# Reading an antibody interface on EAF3

The surface this antibody covers combines exposed tryptophans and histidines with charged side chains, spread over strands, loops and a short helical stretch. It belongs to chromatin modification-related protein EAF3 from Eurotiomycetidae fungi, and the sequence used may be a single domain. All structures and effects described here are computational predictions, judged at the interface, and none is measured.

Target sequence: MPPQKQMYQKDEVVLCFHHDILYDAKILDSRLESPEDKNSLYEYRVHYKGWKHTWDDWVSQDRLRKYTEENKELASTLRRQAEAAMRSRTKSGKKKQLI

The binder is an antibody Fv, which starts as: VH: EVQLVQSGPELKKPGASVKVSCKASGYDITKNNLNWVRQAPGQGLEWMGWIDTYTGKPTYADDFKGRFVFSLDTSVSTAYLQISSLKAEDTAVYYCERVSFDYNWGQGTLVTVSS VL: DIQVTQSPSSLSASVGDRVTITCITSTDVGKFLNWYQQKPGKVPKLLISGASNLQPGVPSRFSGSGSGTDFTLTISSLQPEDVATYYCLQEEEETDTFGQGTKVEIK

Backbone model:
């Protein structure tokens, strides 16, 4: 296989999966997953926007998505689906006075 | 399988030092940061701070600035908590916790400080 | 550091009772508040993250609500295995803060 190229750069704004949700994130650093392997992919240090730095994480490339309109739409869709699931669970498992 | 395995219980006199270890297995210790939490006997949980396991930089809660030192040895996949000038009030169970979706906790290390 | 005040410090209730536990933070923490359960001799177990997100394997009788400064953990129908001490944790800033804990017992 040809040598792998670094797909994301330091300070690049990206989308990163955290559980099943895509979050805005920023690339802090990169490294080879397996430095001894000439075919190694890169992994990336990320900061999730709005989260404290204790959650900074080294993630594999497959958790990252480019910050494109298509991927931002996907992130919004995933977020709305998660919110709808929470509201449905709340309605079925919680008593409300009215409405 | 991700595990955080801590060192065994310690019995110390006031003024001594102790070093608690937290060995990570099942993942690269540099992947996720670690919290340190303590619990005195019969008392609640206290968050002590965290260590950036990639840079080795610790951050301490206000009450734990001074005698408490977090450190890391990635060559043996182990984080450490060192407590110097031990006081009776340091008697507690000390936990390490991986900051991740899975929320892995070590089993805890009892440090007893008595004259 | 953000202060967290948890109430009550202890309670005793019958099996089947609805139990509520409250945490109030000194500043707005958004949704960055977790709830933990700790049984004697055990490590703490995360029940709820982000104020209201029930963790996998946690019974549906547990629920969380609130945002900002006022948060509630509810057990809709207390069971014998729910005897434990419960803690909230704020994690909005670089430093976290646990509440003092609520010991829950069966009458």
């Amino acid at each position: 296989m040809p040598p792998q190229k670094q797909m994301y750069q330091k300070d690049e704004v990206v989308l990163c999966f955290h559980h099943d949700i895509l979050y805005d994130a920023k690339i802090l650093d990169s490294r080879l997953e397996s430095p001894e392997d000439k075919n190694s992919l890169y992994e990336y240090r990320v900061h999730y926007k709005g989260w404290k730095h204790t959650w900074d994480d080294w993630v594999s490339q497959d958790r990252l998505r480019k910050y494109t309109e298509e991927n931002k739409e996907l992130a919004s869709t995933l977020r709305r689906q998660a919110e709808a699931a929470m509201r449905s669970r709340t309605k079925s498992g919680k008593k409300k006075q009215l409405i | 399988e991700v595990q955080l395995v801590q060192s065994g219980p310690e019995l110390k006199k006031p003024g001594a030092s102790v070093k608690v270890s937290c060995k990570a297995s099942g993942y690269d210790i540099t992947k996720n940061n670690l919290n340190w939490v303590r619990q005195a006997p019969g008392q609640g949980l206290e968050w002590m701070g965290w260590i950036d396991t990639y840079t080795g930089k610790p951050t301490y809660a206000d009450d734990f600035k001074g005698r408490f030192v977090f450190s890391l040895d990635t060559s043996v996949s182990t984080a450490y908590l060192q407590i110097s000038s031990l006081k009776a009030e340091d008697t507690a169970v000390y936990y390490c916790e991986r900051v991740s979706f899975d929320y892995n906790w070590g089993q805890g290390t009892l440090v007893t400080v008595s004259s | 550091d953000i202060q967290v005040t948890q109430s009550p410090s202890s309670l005793s209730a019958s099996v089947g009772d609805r139990v509520t536990i409250t945490c109030i933070t000194s500043t707005d923490v958004g949704k960055f508040l977790n709830w933990y359960q700790q049984k004697p001799g055990k490590v703490p177990k995360l029940l709820i993250s982000g104020a209201s997100n029930l963790q996998p394997g946690v019974p549906s009788r547990f629920s969380g609500s609130g945002s900002g400064t006022d948060f509630t953990l509810t057990i809709s129908s207390l069971q014998p295995e729910d005897v434990a001490t419960y803690y909230c944790l704020q994690e909005e800033e670089e430093t976290d803060t646990f509440g003092q804990g609520t010991k829950v017992e069966i009458k």

Binder residues carry H: for the heavy chain or L: for the light chain, and are numbered sequentially along each chain instead of by an antibody scheme. Target residues have no prefix, so H18 is a target histidine.

At the start, CDR-H1 and CDR-H2 meet the strand residues D29, R31, R45, D57 and W58, along with the helical H53 and T54. CDR-H3 lies against H18, H19 and W55, while CDR-L3 reaches K52 and W55. Each step makes one change to the parent, the best design up to that point.

## 1. H:F101L

What happens when the phenylalanine at H:101, in CDR-H3, becomes leucine?

The change is predicted to be neutral. Phenylalanine rests against H18, H19 and W55, whereas leucine keeps H18 and W55 and lets go of H19. Elsewhere, H:K31 gains a salt bridge with E43. The aromatic ring seems to offer little that an aliphatic side chain cannot. The starting design remains the parent.

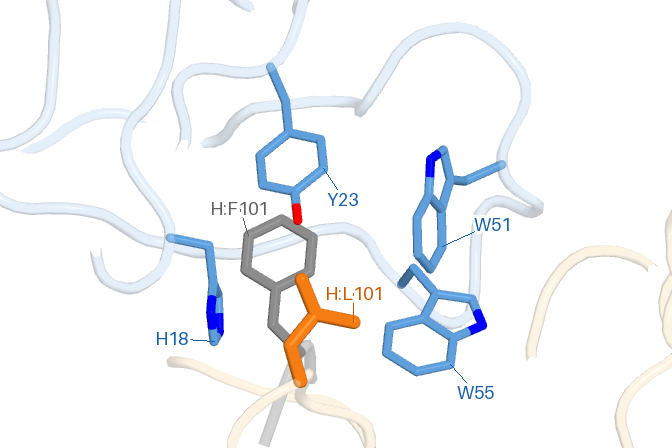
H:F101L near H18, Y23, W51 and W55, with the old binder laid onto the new pose, the old side chain gray, the new one orange and target residues blue. Only one of the repeated predictions is pictured each time, with dashes for its possible hydrogen bonds; the text follows the consensus of the predictions, so the two can differ.

## 2. H:F101T

How does threonine fare at the same position?

H:F101T is predicted to be beneficial. Threonine gives up the contact with W55 but stays against H18 and H19, and adds a backbone hydrogen bond to H19. H:Y54 now leans on R45, and the salt bridge from H:K31 to E43 appears again, although it brought no net gain with leucine. A small polar residue may sit beside the histidines more comfortably than a large hydrophobic one. This design becomes the parent.

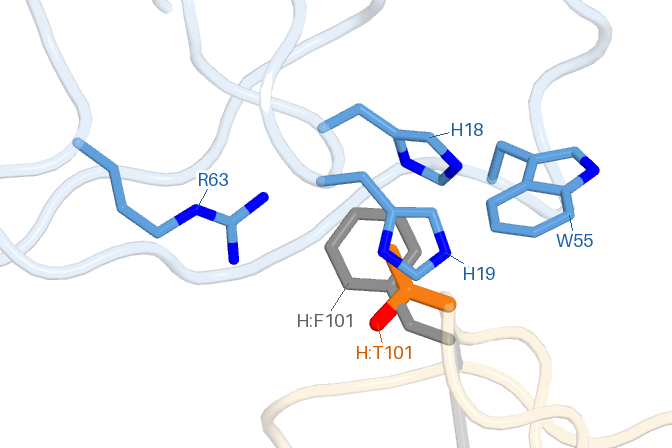
H:F101T with target residues H18, H19, W55 and R63.

## 3. H:V99P

What does proline do in place of the CDR-H3 valine at H:99?

By the model, this variant is less likely to bind. Valine touches both T54 and W55, while proline retains only W55. H:N33 picks up a contact with T54, evidently without making up the difference. Proline also restricts the backbone and lacks an amide hydrogen, either of which could disturb the loop. Valine stays.

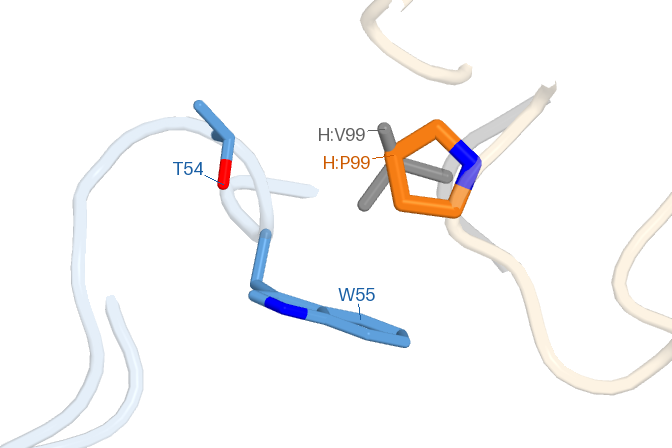
H:V99P beside T54 and W55.

## 4. H:T30Y

What follows from exchanging the threonine at H:30, in CDR-H1, for tyrosine?

The prediction is strongly deleterious. Threonine donates or accepts hydrogen bonds through a short side chain, and here it bonds to R31. With tyrosine, the antibody cannot be placed reliably on the target, so there are no new contacts to interpret. Tyrosine holds its hydroxyl much farther from the backbone, which may spoil the fit, but that is conjecture. The parent is unchanged.

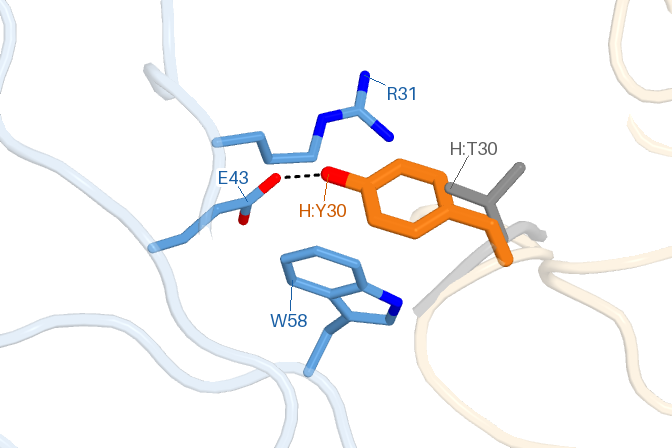
H:T30Y with R31, E43 and W58.

## 5. L:G50H

How does the design respond when glycine L:50, in CDR-L2, becomes histidine?

It is far more likely to bind, by the model. Glycine makes no lasting contact, whereas the histidine ring lies against W51 and W55. The antibody also settles into a different position: L:E91 rests on W55, L:E94 forms a backbone hydrogen bond with K52, and H:N33 meets T54.

A flat imidazole is a natural partner for tryptophan rings. It probably fills space that glycine leaves empty, though the repositioning may supply part of the gain. L:G50H is carried forward.

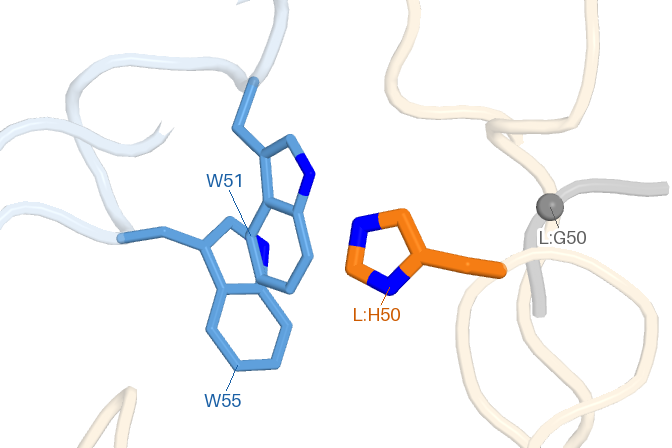
L:G50H next to W51 and W55.

## 6. H:T101F

With L:H50 in place, what is the effect of returning H:101 to phenylalanine?

The reversal is predicted to be strongly deleterious. Threonine contacts H18 and H19, with a backbone hydrogen bond to the latter. Phenylalanine keeps H18 but trades H19 for W51 and W55. H:N33 loses its close fit with T54, while L:E93 gains a backbone hydrogen bond with K52.

The ring now reaches the same tryptophans as L:H50, so the two may crowd each other. Extra aromatic contact need not mean a better fit. Threonine is retained.

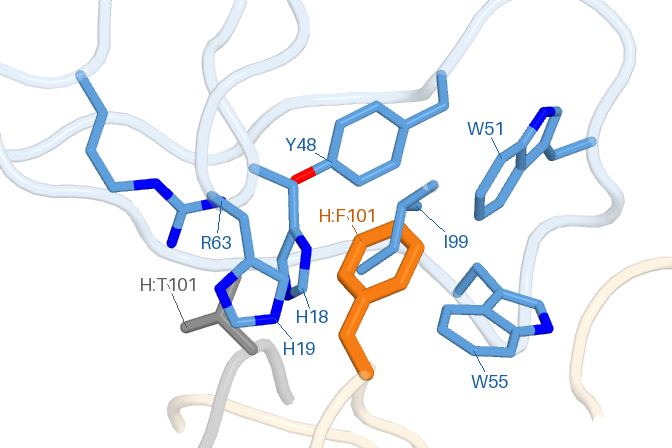
H:T101F among H18, H19, Y48, W51, W55 and R63.

## 7. H:T30L

What about leucine at H:30?

This variant is much less likely to bind, by the model. Leucine has no hydroxyl, and the hydrogen bond to R31 disappears. Backbone hydrogen bonds form instead, linking H:L30 and H:K31 with R45, and L:E93 with K52, but they do not compensate. Since tyrosine also fares poorly, the position appears to need a short polar side chain beside R31. H:T30 stays.

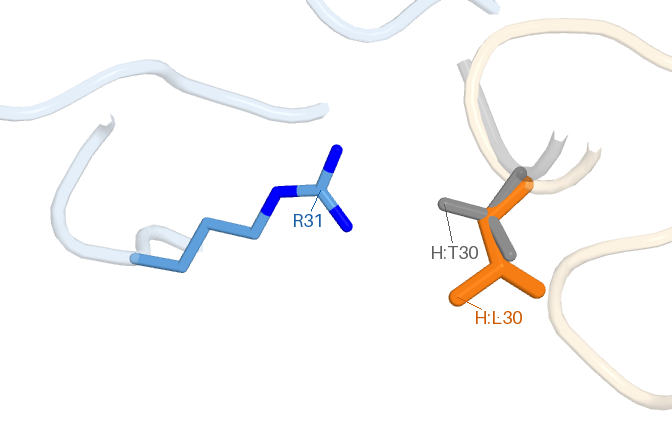
H:T30L beside R31.

## 8. L:F32L

What comes of replacing the phenylalanine at L:32, in CDR-L1, with leucine?

The model predicts a beneficial effect. Phenylalanine presses against the target's G50 and W51, which leucine only grazes. Meanwhile, the framework residue L:S49 comes into contact with W55.

The position's own contacts weaken, so they do not explain the gain. One possibility is that a smaller side chain lets the light chain settle better around the tryptophans. L:F32L joins the parent.

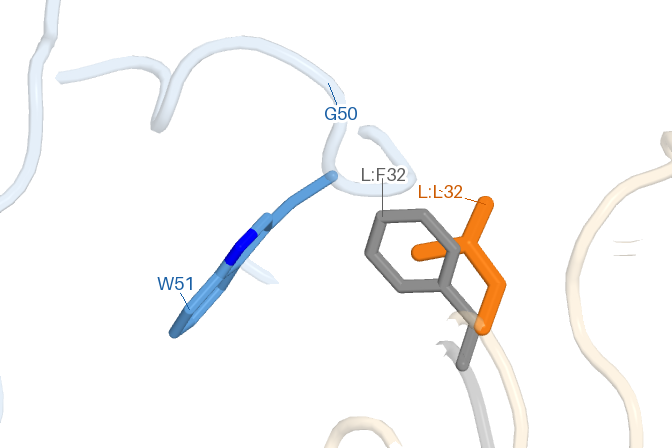
L:F32L with the target's G50 and W51.

## 9. H:Y54I

How does isoleucine compare with the CDR-H2 tyrosine at H:54?

H:Y54I is predicted to be highly deleterious. Tyrosine hydrogen-bonds to D29 and lies against D29, R45 and W58. Isoleucine holds on to W58 alone. The nearby salt bridge between H:D52 and R45 also breaks, while H:K31 gains a backbone hydrogen bond with R45.

Tyrosine seems to do double duty, offering a hydroxyl to the carboxylate and a broad ring to the arginine and tryptophan. Isoleucine provides only a hydrophobic surface, and the parent keeps tyrosine.

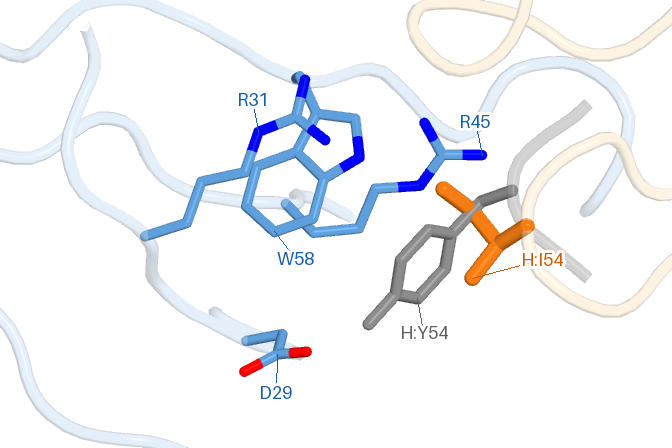
H:Y54I with D29, R31, R45 and W58.

## 10. H:T101L

What does leucine at H:101 do in the current parent?

By the model, it makes binding less likely. Threonine in this parent touches H18 and H19, and leucine keeps both while extending to R63. The contacts alone therefore do not account for the decline. A plausible reading, consistent with phenylalanine, is that hydrophobic bulk is poorly suited to a patch of histidines and arginine. The change is dropped.

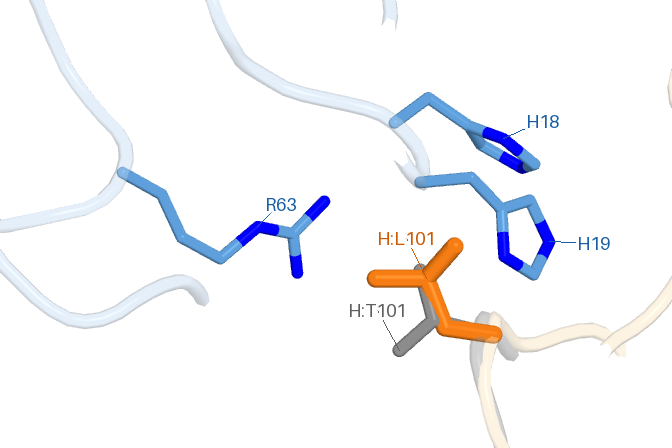
H:T101L near H18, H19 and R63.

## 11. H:N33G

What happens if the asparagine at H:33, in CDR-H1, becomes glycine?

A large deleterious effect is predicted. Asparagine hydrogen-bonds to R45 and to the backbone of H53 and T54, and also fits against T54. Glycine merely brushes T54, and H:V99 loses touch with that residue.

H:T30 and H:K31 gain backbone hydrogen bonds with R45, and H:K31 forms a salt bridge with D57. These apparently cannot replace an amide that both donates and accepts hydrogen bonds, tying a target strand and helix to the same binder residue. Asparagine remains.

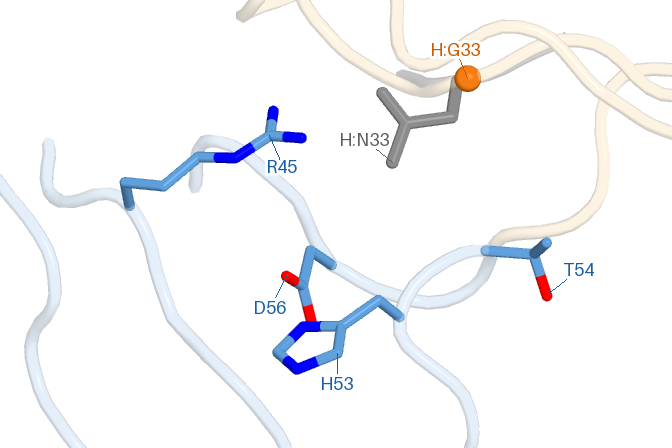
H:N33G with R45, H53, T54 and D56.

## 12. H:T101D

How does aspartate perform at H:101?

The predicted effect is neutral. Like threonine, aspartate contacts H18 and H19. It adds a backbone hydrogen bond to H19 and a salt bridge with R63, but also brings its negative charge near D57, so attraction and repulsion may cancel. The result fits a preference for small polar residues here, and threonine stays in the parent.

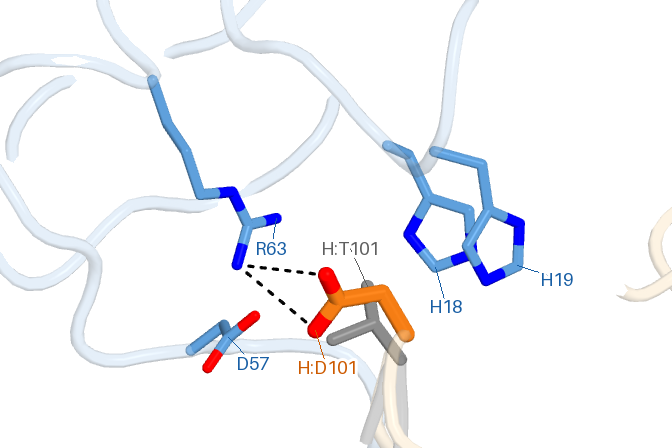
H:T101D with H18, H19, D57 and R63.

## 13. L:Q55T

What is the result of changing glutamine L:55, in CDR-L2, to threonine?

The variant is about as likely to bind as the parent, by the model. Glutamine hydrogen-bonds to H19, while the shorter threonine has no persistent contact. That bond seems to contribute little, perhaps because water can satisfy the same polar groups. The change is not carried forward.

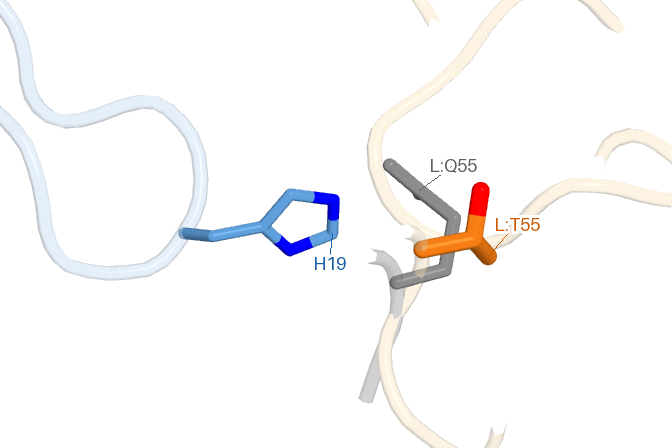
L:Q55T beside H19.

## 14. L:H50G

Now that L:32 is leucine, what happens when L:50 returns to glycine?

Binding becomes far less likely, by the model. The contacts with W51 and W55 vanish, and the antibody moves on the target. L:S49 leaves W55, L:N53 loses its hydrogen bond to Y23, and L:Q55 loses its bond to H19. Together with step 5, this suggests that the histidine both engages the tryptophans and positions its neighbours. L:H50 is kept.

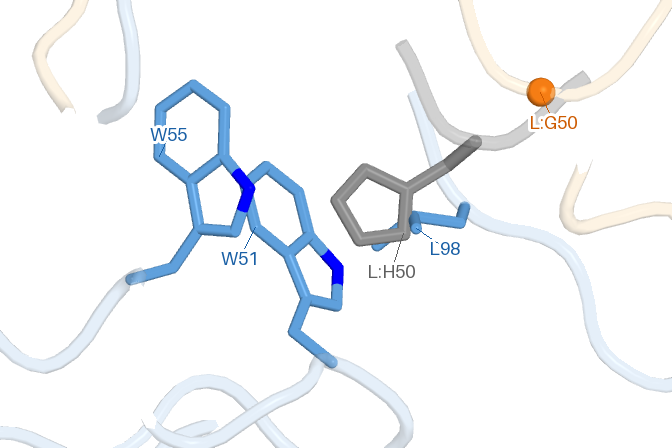
L:H50G with W51, W55 and L98.

## 15. L:S52A

What does swapping the CDR-L2 serine at L:52 for alanine do?

L:S52A is predicted to be neutral. Serine only skims M86, and alanine makes no consistent contact. H:T101 regains its backbone hydrogen bond to H19 without a net benefit. The serine hydroxyl appears to matter little at this edge of the interface, and the parent stands.

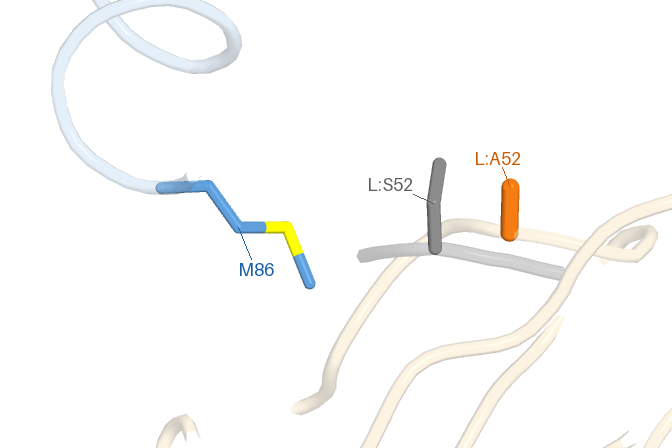
L:S52A near M86.

## 16. H:D52I

How does the design fare with isoleucine replacing aspartate H:52, in CDR-H2?

The change is predicted to be severely deleterious. Aspartate forms a salt bridge with R45, whereas isoleucine hardly reaches it. This probably leaves the arginine without a counter-charge in a region the antibody covers. The same salt bridge is lost with H:Y54I, which supports its importance. Aspartate is retained.

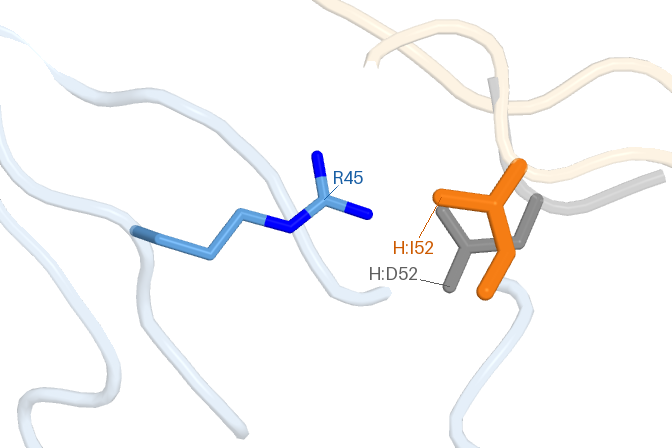
H:D52I beside R45.

## 17. H:N32Y

What is the effect of tyrosine in place of asparagine H:32, in CDR-H1?

It is predicted to be deleterious. Asparagine hydrogen-bonds to D57, while tyrosine simply rests against it. H:N33 gains a hydrogen bond to the backbone of D56, which does not offset the loss. A carboxylate is likely better served by a well-placed donor than by a neighbouring ring. H:N32 stays.

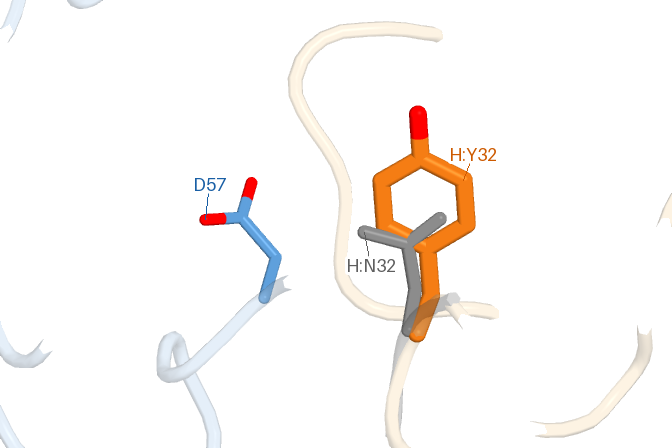
H:N32Y beside D57.

## The resulting design

The best design overall is the one from step 8, carrying H:F101T, L:G50H and L:F32L. By the model, it is far more likely to bind than the start, and its interface is predicted with confidence.

Final sequence: VH: EVQLVQSGPELKKPGASVKVSCKASGYDITKNNLNWVRQAPGQGLEWMGWIDTYTGKPTYADDFKGRFVFSLDTSVSTAYLQISSLKAEDTAVYYCERVSTDYNWGQGTLVTVSS VL: DIQVTQSPSSLSASVGDRVTITCITSTDVGKLLNWYQQKPGKVPKLLISHASNLQPGVPSRFSGSGSGTDFTLTISSLQPEDVATYYCLQEEEETDTFGQGTKVEIK

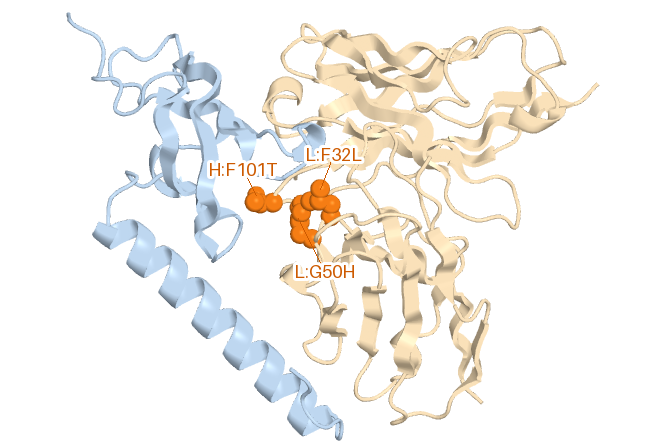
The whole final complex, with the target pale blue, the binder pale orange and side chains that differ from the start as orange spheres.

## What this target wants from a binder

On the charged strands, the predictions favor precisely placed polar groups: a short hydroxyl side chain at H:30 for R31, an amide at H:32 for D57, and a carboxylate at H:52 for R45. They also favor asparagine at H:33, bridging R45 and the backbone of H53 and T54, and tyrosine at H:54, spanning D29, R45 and W58.

Around W51 and W55, they favor histidine at L:50, with leucine over phenylalanine at L:32 and valine over proline at H:99. Beside H18 and H19, H:101 does best with a small polar residue, either threonine or aspartate.

L:52 and L:55 tolerate the changes tried. Other contacts, including H:D28 with R31, H:W50 with H53 and T54, L:D96 with K52 and L:S60 with R89, are present but untested.

The predictions argue against glycine at H:33 or L:50, hydrophobic bulk at H:101, and larger or nonpolar replacements for the polar residues facing the strands. A new contact seems to help only when it suits the local chemistry and leaves the surrounding network intact.